Side-chain recognition between a minibinder and a UPF0033 domain protein

The target was a UPF0033 domain-containing protein from unclassified Candidatus Rokubacteria, possibly a single domain of it: MPLGTDRKIDCLGLFCPVPILRVRDAMRQMQPGQVLEMISDDPASPADMQGWAARSGHELLEIDRTGAAFRFVVRKSR

The starting design was an 88-residue minibinder: SSRLHREMARKALDILKNAPVSSVADAIEQANRRNRDEVLAFYAPKFKEMGFEVSPSELEFFAFFAMRGDLHMLFRGELEEAWRKRLQ

Computed backbone of the complex, before any changes:
Amino acid sequence: MPLGTDRKIDCLGLFCPVPILRVRDAMRQMQPGQVLEMISDDPASPADMQGWAARSGHELLEIDRTGAAFRFVVRKSR
Amino acid sequence: SSRLHREMARKALDILKNAPVSSVADAIEQANRRNRDEVLAFYAPKFKEMGFEVSPSELEFFAFFAMRGDLHMLFRGELEEAWRKRLQ
Repeated sequence: MPLGTDRKIDCLGLFCPVPILRVRDAMRQMQPGQVLEMISDDPASPADMQGWAARSGHELLEIDRTGAAFRFVVRKSR
Repeated sequence: SSRLHREMARKALDILKNAPVSSVADAIEQANRRNRDEVLAFYAPKFKEMGFEVSPSELEFFAFFAMRGDLHMLFRGELEEAWRKRLQ
């Protein structure tokens, strides 16, 4: 059951590492268990988000492609 | 500004100057082995210029992300536009 997103950030037109840094900053304002959605059209974002989630311990729940963009859903871990 | 962004891209390639580079992944691997400190020193002040605080414990991670992105943009001829957008 999706819980809905607690934070959404639009990173269209931005390039690595800016989308990932914006996700990091948004997550710092969130509580464990909350969910962030980020939209990006940078081809590097899927690999960057996978690497960042692995390093930070946050859960990358979804990577969806919508046209030329990617949608990422990440849950802040405890 | 566009001159500065071209110098940043050239600096990244100069860090790898003696390695034939056929892919971004190869360039990153070689930079990590041979030019790690130089990559970190190049990118550290740039994060602040972009409006982000990056702690010492995060620097290596984000510096190599930035370099990977820059190399992709360089190989596609888009590096100047990418840096222009990062600094908006």

The site was largely helical. It included a nonpolar patch formed by the target's Pro17, Val18, Ile20, Leu21 and Trp52, along with the charged Arg22, Arg24, Arg28, Asp48 and Arg55. The binder faced it with its second and third helices and the loop between them. All structures and binding outcomes described here were computed rather than measured.

The first variant carried F65A, in the binder's third helix, where Phe65 had rested against the target's Asp48 and Gly51. Benchmarked against the starting design, it ranked higher for predicted binding and became the current lead. Ala65 only grazed the target's Cys16, Pro17 and Asp48. Since less contact proved favorable, the rigid, nonpolar ring had probably been a poor fit beside the aspartate.

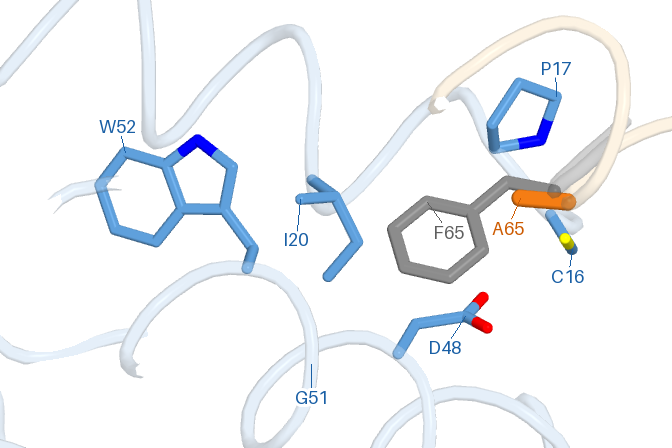
F65A near the target's Pro17, Asp48 and Gly51, with the old side chain in gray, the new one in orange and target residues in blue. In every panel, a dashed line is a polar contact in that particular model; the text counts only contacts that most of the models share.

F61M changed a ring in the same helix that lay against the target's Gly51, Trp52 and Arg55. Once it was made, the binder was expected to grip far more loosely than the current lead. Met61 still reached Trp52 and Arg55 but lost Gly51. Glycine leaves an exposed stretch of helix that a flat ring can cover, and flexible methionine was presumably a poor substitute.

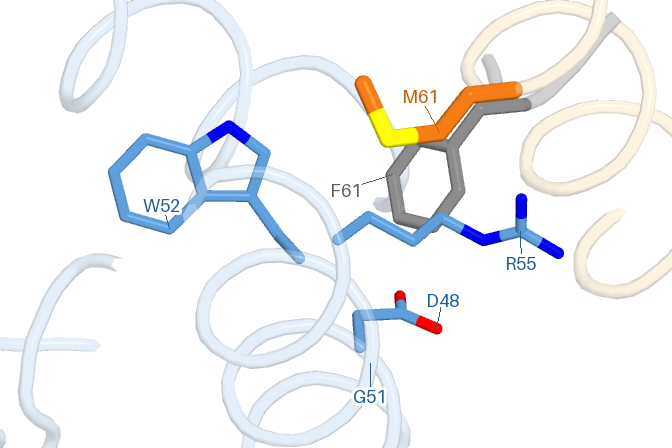
F61M beside the target's Gly51, Trp52 and Arg55.

D26E lengthened Asp26, a residue of the binder's second helix with no lasting target contact. Predicted binding was essentially unchanged, and the mutation was not kept. Glu26 also stayed clear of the target, as might be expected of a conservative change outside the interface.

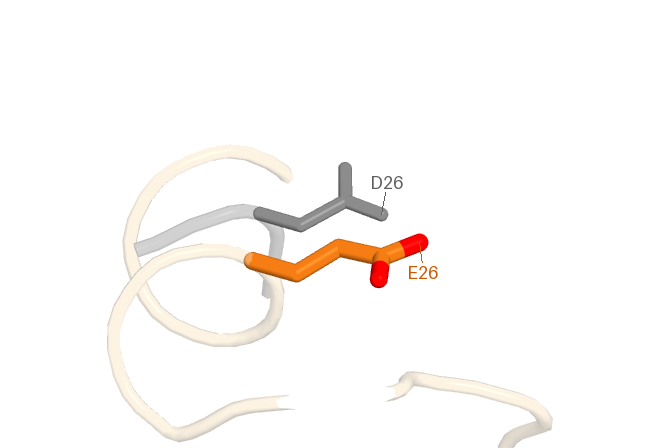
D26E, with no target residue near enough to be drawn.

R68V replaced the third-helix arginine that formed a salt bridge with the target's Asp48. Against the current lead, this variant ranked far lower for predicted binding. Val68 made no persistent contact. Elsewhere, the binder's Ala82 and Lys85 settled on the target's Phe15, and its Arg86 hydrogen-bonded to the backbone of the target's Cys16, but these gains apparently could not make up for the lost ion pair.

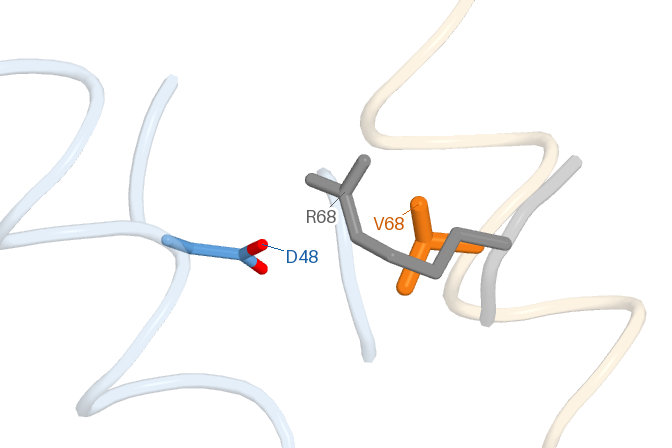
R68V and the target's Asp48.

V54Q altered the binder's loop, where Val54 lightly brushed the target's Leu21 and Arg24. With it, the modelled grip was much looser than that of the current lead. Gln54 kept only a faint contact with Arg24. So small a change in contacts did not explain the loss, though the branched valine may have helped to shape the loop.

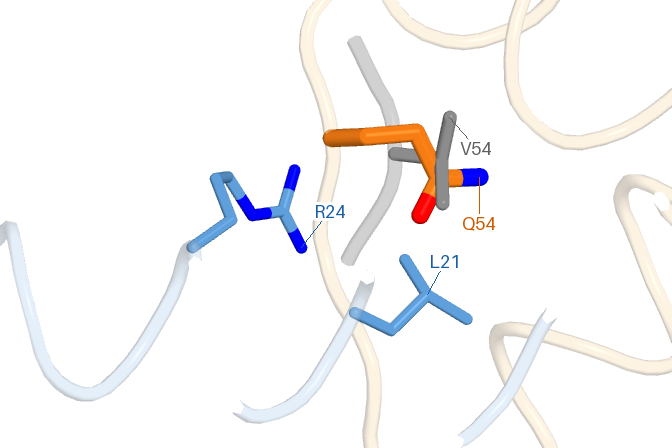
V54Q near the target's Leu21 and Arg24.

R68F put an aromatic ring in place of the binder's arginine partner for the target's Asp48. Computed binding was reduced, and the current lead stood. Phe68 leaned on the target's Ala47, which may explain why it cost less than valine had. Neither nonpolar residue could pair with the aspartate, suggesting that charge mattered here.

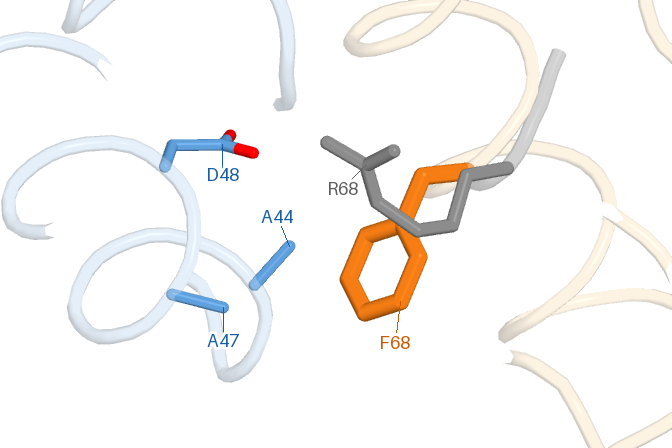
R68F beside the target's Ala44, Ala47 and Asp48.

F47N+E53D+R68K touched three parts of the binder. Phe47, in the second helix, had covered the target's Pro17 and Leu21; the backbone of Glu53, in the loop, had hydrogen-bonded to the target's Arg24; and Arg68 had paired with Asp48. The variant ranked far below the current lead for predicted binding, and no reliable bound arrangement emerged. Stripping a ring from the nonpolar patch was a plausible cause, but the three effects could not be separated.

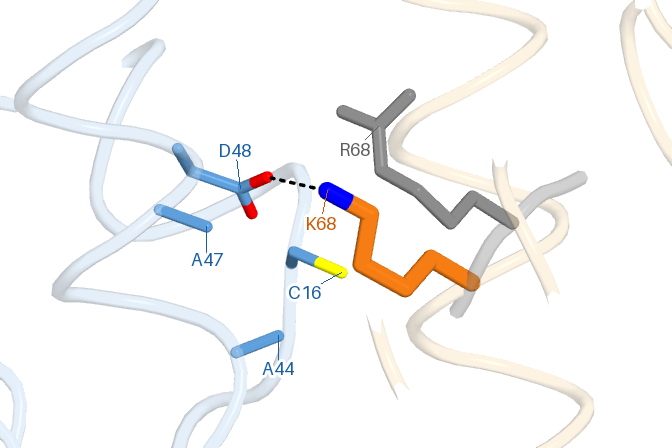
R68K, from the combined variant, near the target's Ala44, Ala47 and Asp48.

F62N changed the third-helix ring that sat on the target's Ile20, Leu21 and Arg24. Once it was made, the binder was predicted to hold far more loosely than the current lead. Its placement on the target became uncertain. A short, polar amide probably could not fill the hydrophobic space that the ring had occupied.

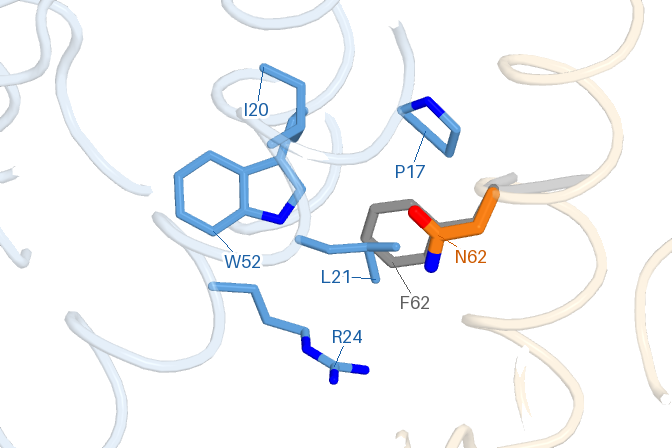
F62N overlaid on the earlier design's pose, with the target's Ile20, Leu21, Arg24 and Trp52.

E53N+E58K+A66R altered the binder's Glu53, whose backbone bonded to the target's Arg24; Glu58, which formed salt bridges with the target's Arg24 and Arg28; and Ala66, which fitted against the target's Pro17. Predicted binding fell sharply from that of the current lead, leaving no dependable pose. Lysine at 58 may have been repelled by the arginines, and arginine at 66 may have crowded the proline, though neither was tested alone.

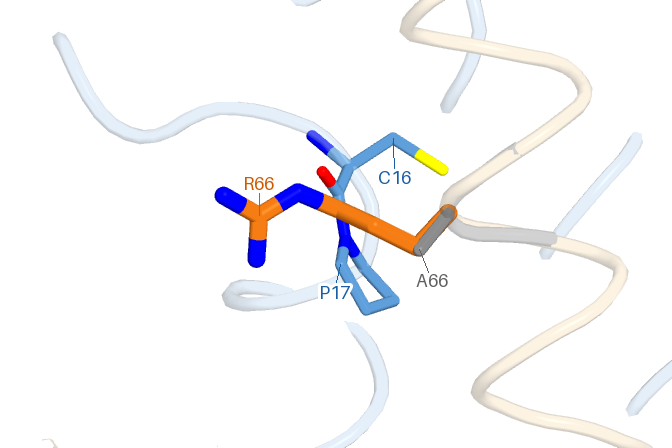
A66R, from the combined variant, overlaid on the earlier design's pose near the target's Cys16 and Pro17.

F62Y added a hydroxyl to the binder ring lying on the target's Ile20, Leu21 and Arg24. Compared with the current lead, the variant ranked higher for predicted binding and took its place. Tyr62 preserved those contacts and also reached the target's Trp52, packing against it and forming a hydrogen bond. Together with the asparagine result, this suggested that polarity helped when added to the ring, but could not replace it.

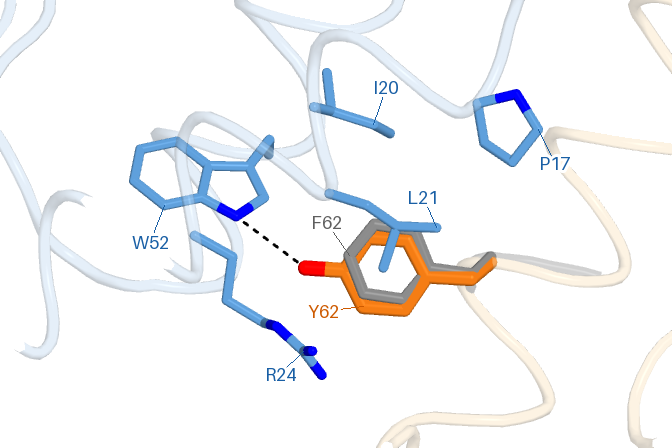
F62Y among the target's Ile20, Leu21, Arg24 and Trp52.

A65R lengthened the binder's Ala65, which in the current lead just skimmed the target's Cys16, Pro17 and Ile20. The expected grip was about as tight as before, and alanine was retained. Arg65 lay against the target's Asp48 and formed a salt bridge with it. The bridge may have added little because the binder's Arg68 already served that aspartate. A long side chain was evidently tolerated, so size alone had probably not been the drawback of phenylalanine.

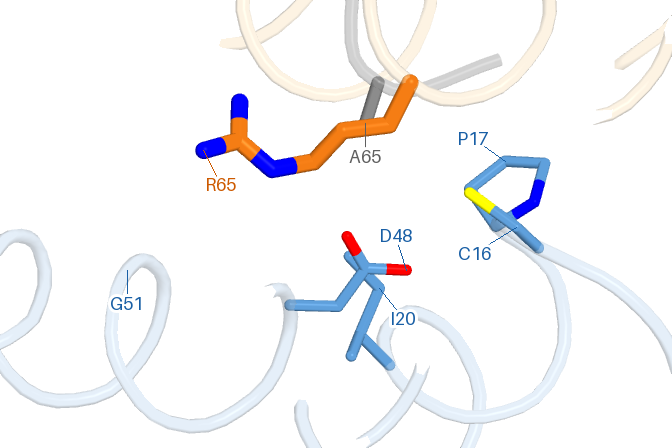
A65R near the target's Pro17, Ile20 and Asp48.

E58A removed the third-helix carboxylate that bridged the target's Arg24 and Arg28. Modelled binding was greatly reduced relative to the current lead, and the binder had no well-defined position. This single mutation isolated Glu58, implying that its negative charge helped to anchor the binder between the arginines.

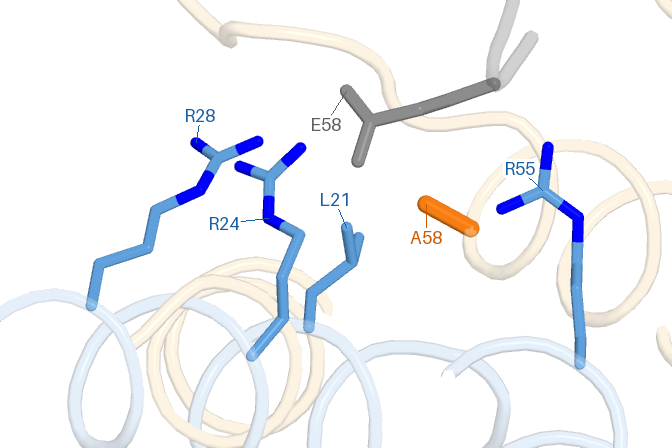
E58A overlaid on the earlier design's pose, with the target's Arg24, Arg28 and Arg55.

F47W+E58L+A65V enlarged the binder ring on the target's Pro17 and Leu21, replaced the glutamate paired with its Arg24 and Arg28, and added bulk where Ala65 grazed its Cys16, Pro17 and Ile20. Set against the current lead, the variant ranked far lower for predicted binding and gave no trustworthy complex. Given the E58A result, losing the carboxylate could have been enough, so little could be concluded about tryptophan or valine.

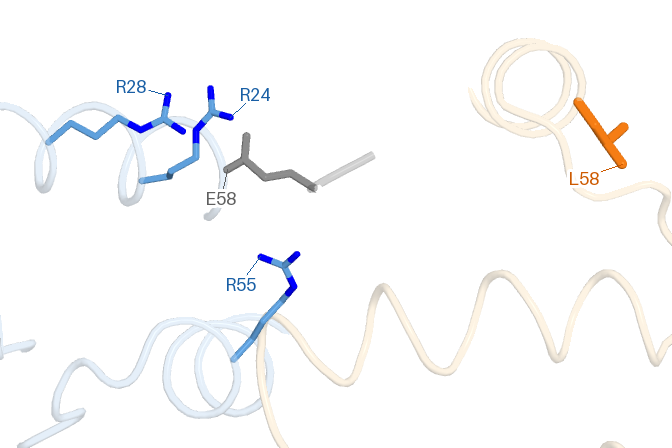
E58L, from the combined variant, overlaid on the earlier design's pose near the target's Arg24, Arg28 and Arg55.

M50I+E53L+A65R changed the binder's Met50, a second-helix residue in slight contact with the target's Val18, together with Glu53, bonded through its backbone to Arg24, and the lightly engaged Ala65. The binder was then expected to grip much more loosely than the current lead, and it docked differently. Ile50 now lay on the target's Pro17, Ile20, Leu21, Arg24 and Trp52, with a backbone hydrogen bond to Arg55. Leu53 lost contact, while Arg65 met the target's Phe15 and hydrogen-bonded to the backbone of Cys16. Because A65R alone had been neutral, the other mutations or the combination were the likelier cause.

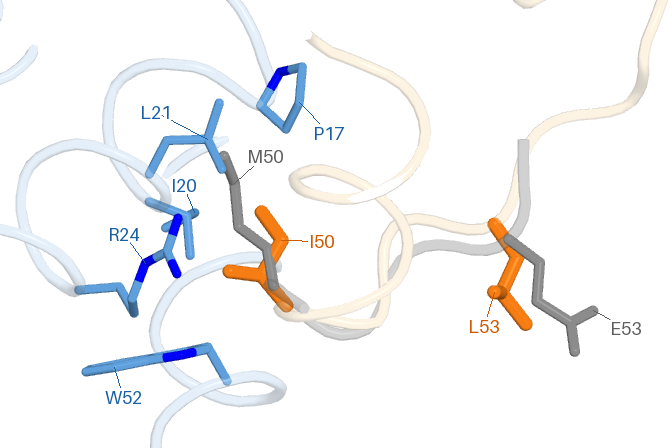
M50I and E53L, with the old binder overlaid on the new pose, near the target's Pro17, Ile20, Leu21, Arg24 and Trp52.

E49R+S57D+H72L involved the binder's Glu49 in the second helix and His72 in the third, neither in steady contact with the target, and Ser57, whose backbone hydrogen-bonded to the target's Arg55. Predicted binding improved, and this variant became the current lead. Asp57 kept the backbone bond, while Arg49 and Leu72 remained off the interface, so the contacts did not account for the gain. Aspartate may have steadied the start of the third helix or complemented the arginine-rich site, but no single mutation could be credited.

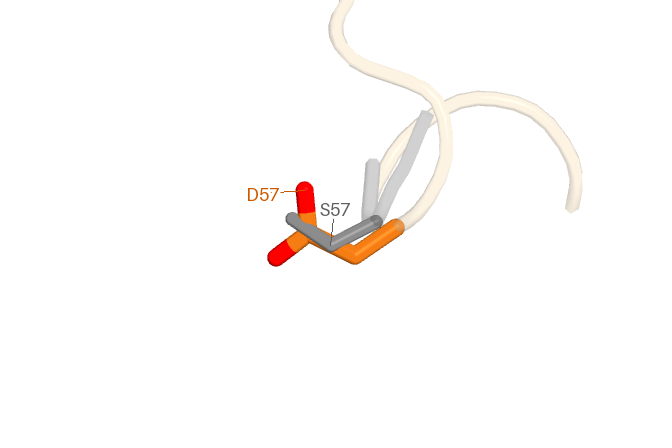
S57D, from the combined variant, with no target residue close enough to be drawn.

F52V shortened the binder's loop residue that spanned the target's Val18, Leu21 and Arg22. Benchmarked against the current lead, it ranked lower for predicted binding and was set aside. Val52 reached only Leu21. Although still hydrophobic, it was probably too small to cover the same surface.

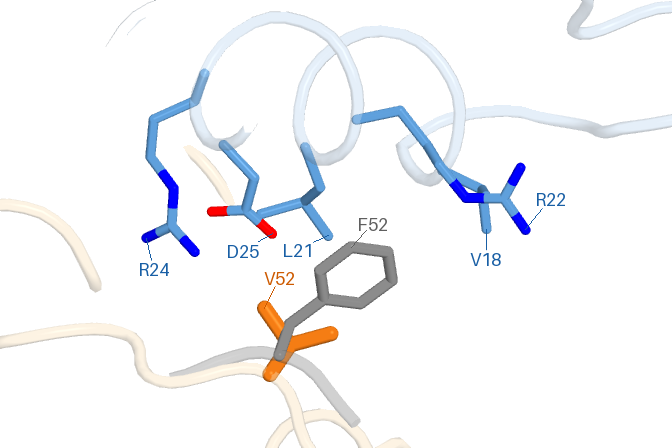
F52V beside the target's Val18, Leu21 and Arg22.

Y62Q+R68P+D70K replaced the binder's Tyr62, which packed on the target's Ile20, Leu21, Arg24 and Trp52 and hydrogen-bonded to the tryptophan; Arg68, the partner of Asp48; and Asp70, which had no stable target contact. With these mutations, the computed grip was far looser than that of the current lead, and no credible pose was found. The ring and the ion pair were removed together, and proline may also have disrupted the third helix, so the individual costs were unknown.

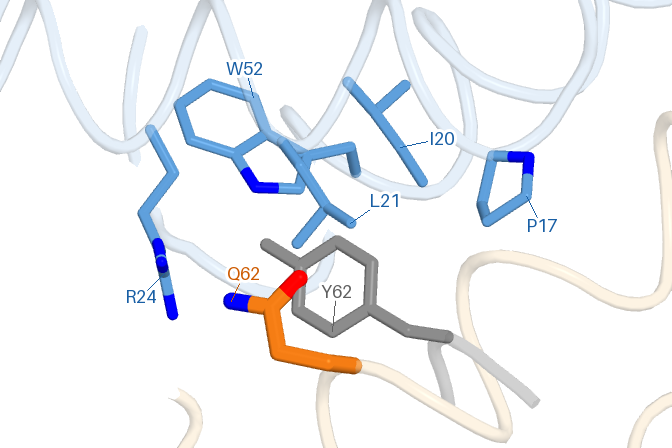
Y62Q, from the combined variant, overlaid on the earlier design's pose with the target's Ile20, Leu21, Arg24 and Trp52.

The best design overall carried E49R+S57D+F62Y+F65A+H72L. It ranked far above the starting design for predicted binding, and its interface was modelled with confidence. Its sequence was: SSRLHREMARKALDILKNAPVSSVADAIEQANRRNRDEVLAFYAPKFKRMGFEVSPDELEFYAFAAMRGDLLMLFRGELEEAWRKRLQ

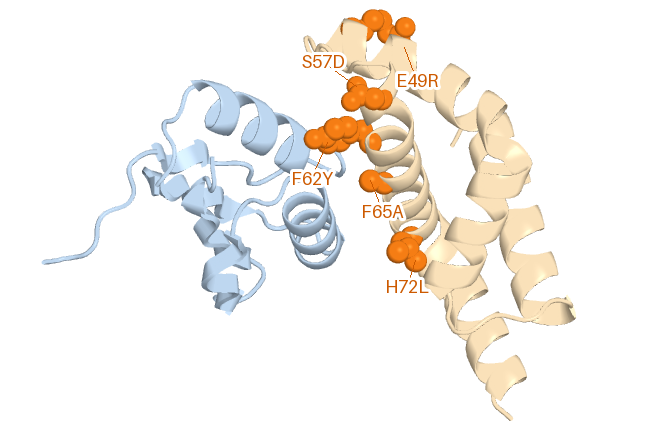
The final complex, with the target in pale blue, the binder in pale orange and the side chains that differ from the start as orange spheres.

The predictions favored a binder that laid aromatic rings over the target's nonpolar patch and matched the charges on either side. The binder's Tyr62 covered Ile20 and Leu21 while hydrogen-bonding to Trp52, its Phe61 lay across Gly51, Trp52 and Arg55, and its Phe52 spanned Val18, Leu21 and Arg22. The binder's Phe47 and Ala66 both met Pro17, although neither was varied alone. An acidic residue was favored at binder position 58, facing Arg24 and Arg28, and arginine at 68, facing Asp48. The binder's backbone at 53 and 57 supplied hydrogen bonds to Arg24 and Arg55.

The predictions argued against nonaromatic replacements at binder positions 52, 61 and 62, against removing the charge at 58 or 68, and against exchanging the loop's Val54 for glutamine. At position 65, beside the target's Asp48, they disfavored phenylalanine and accepted alanine or arginine about equally.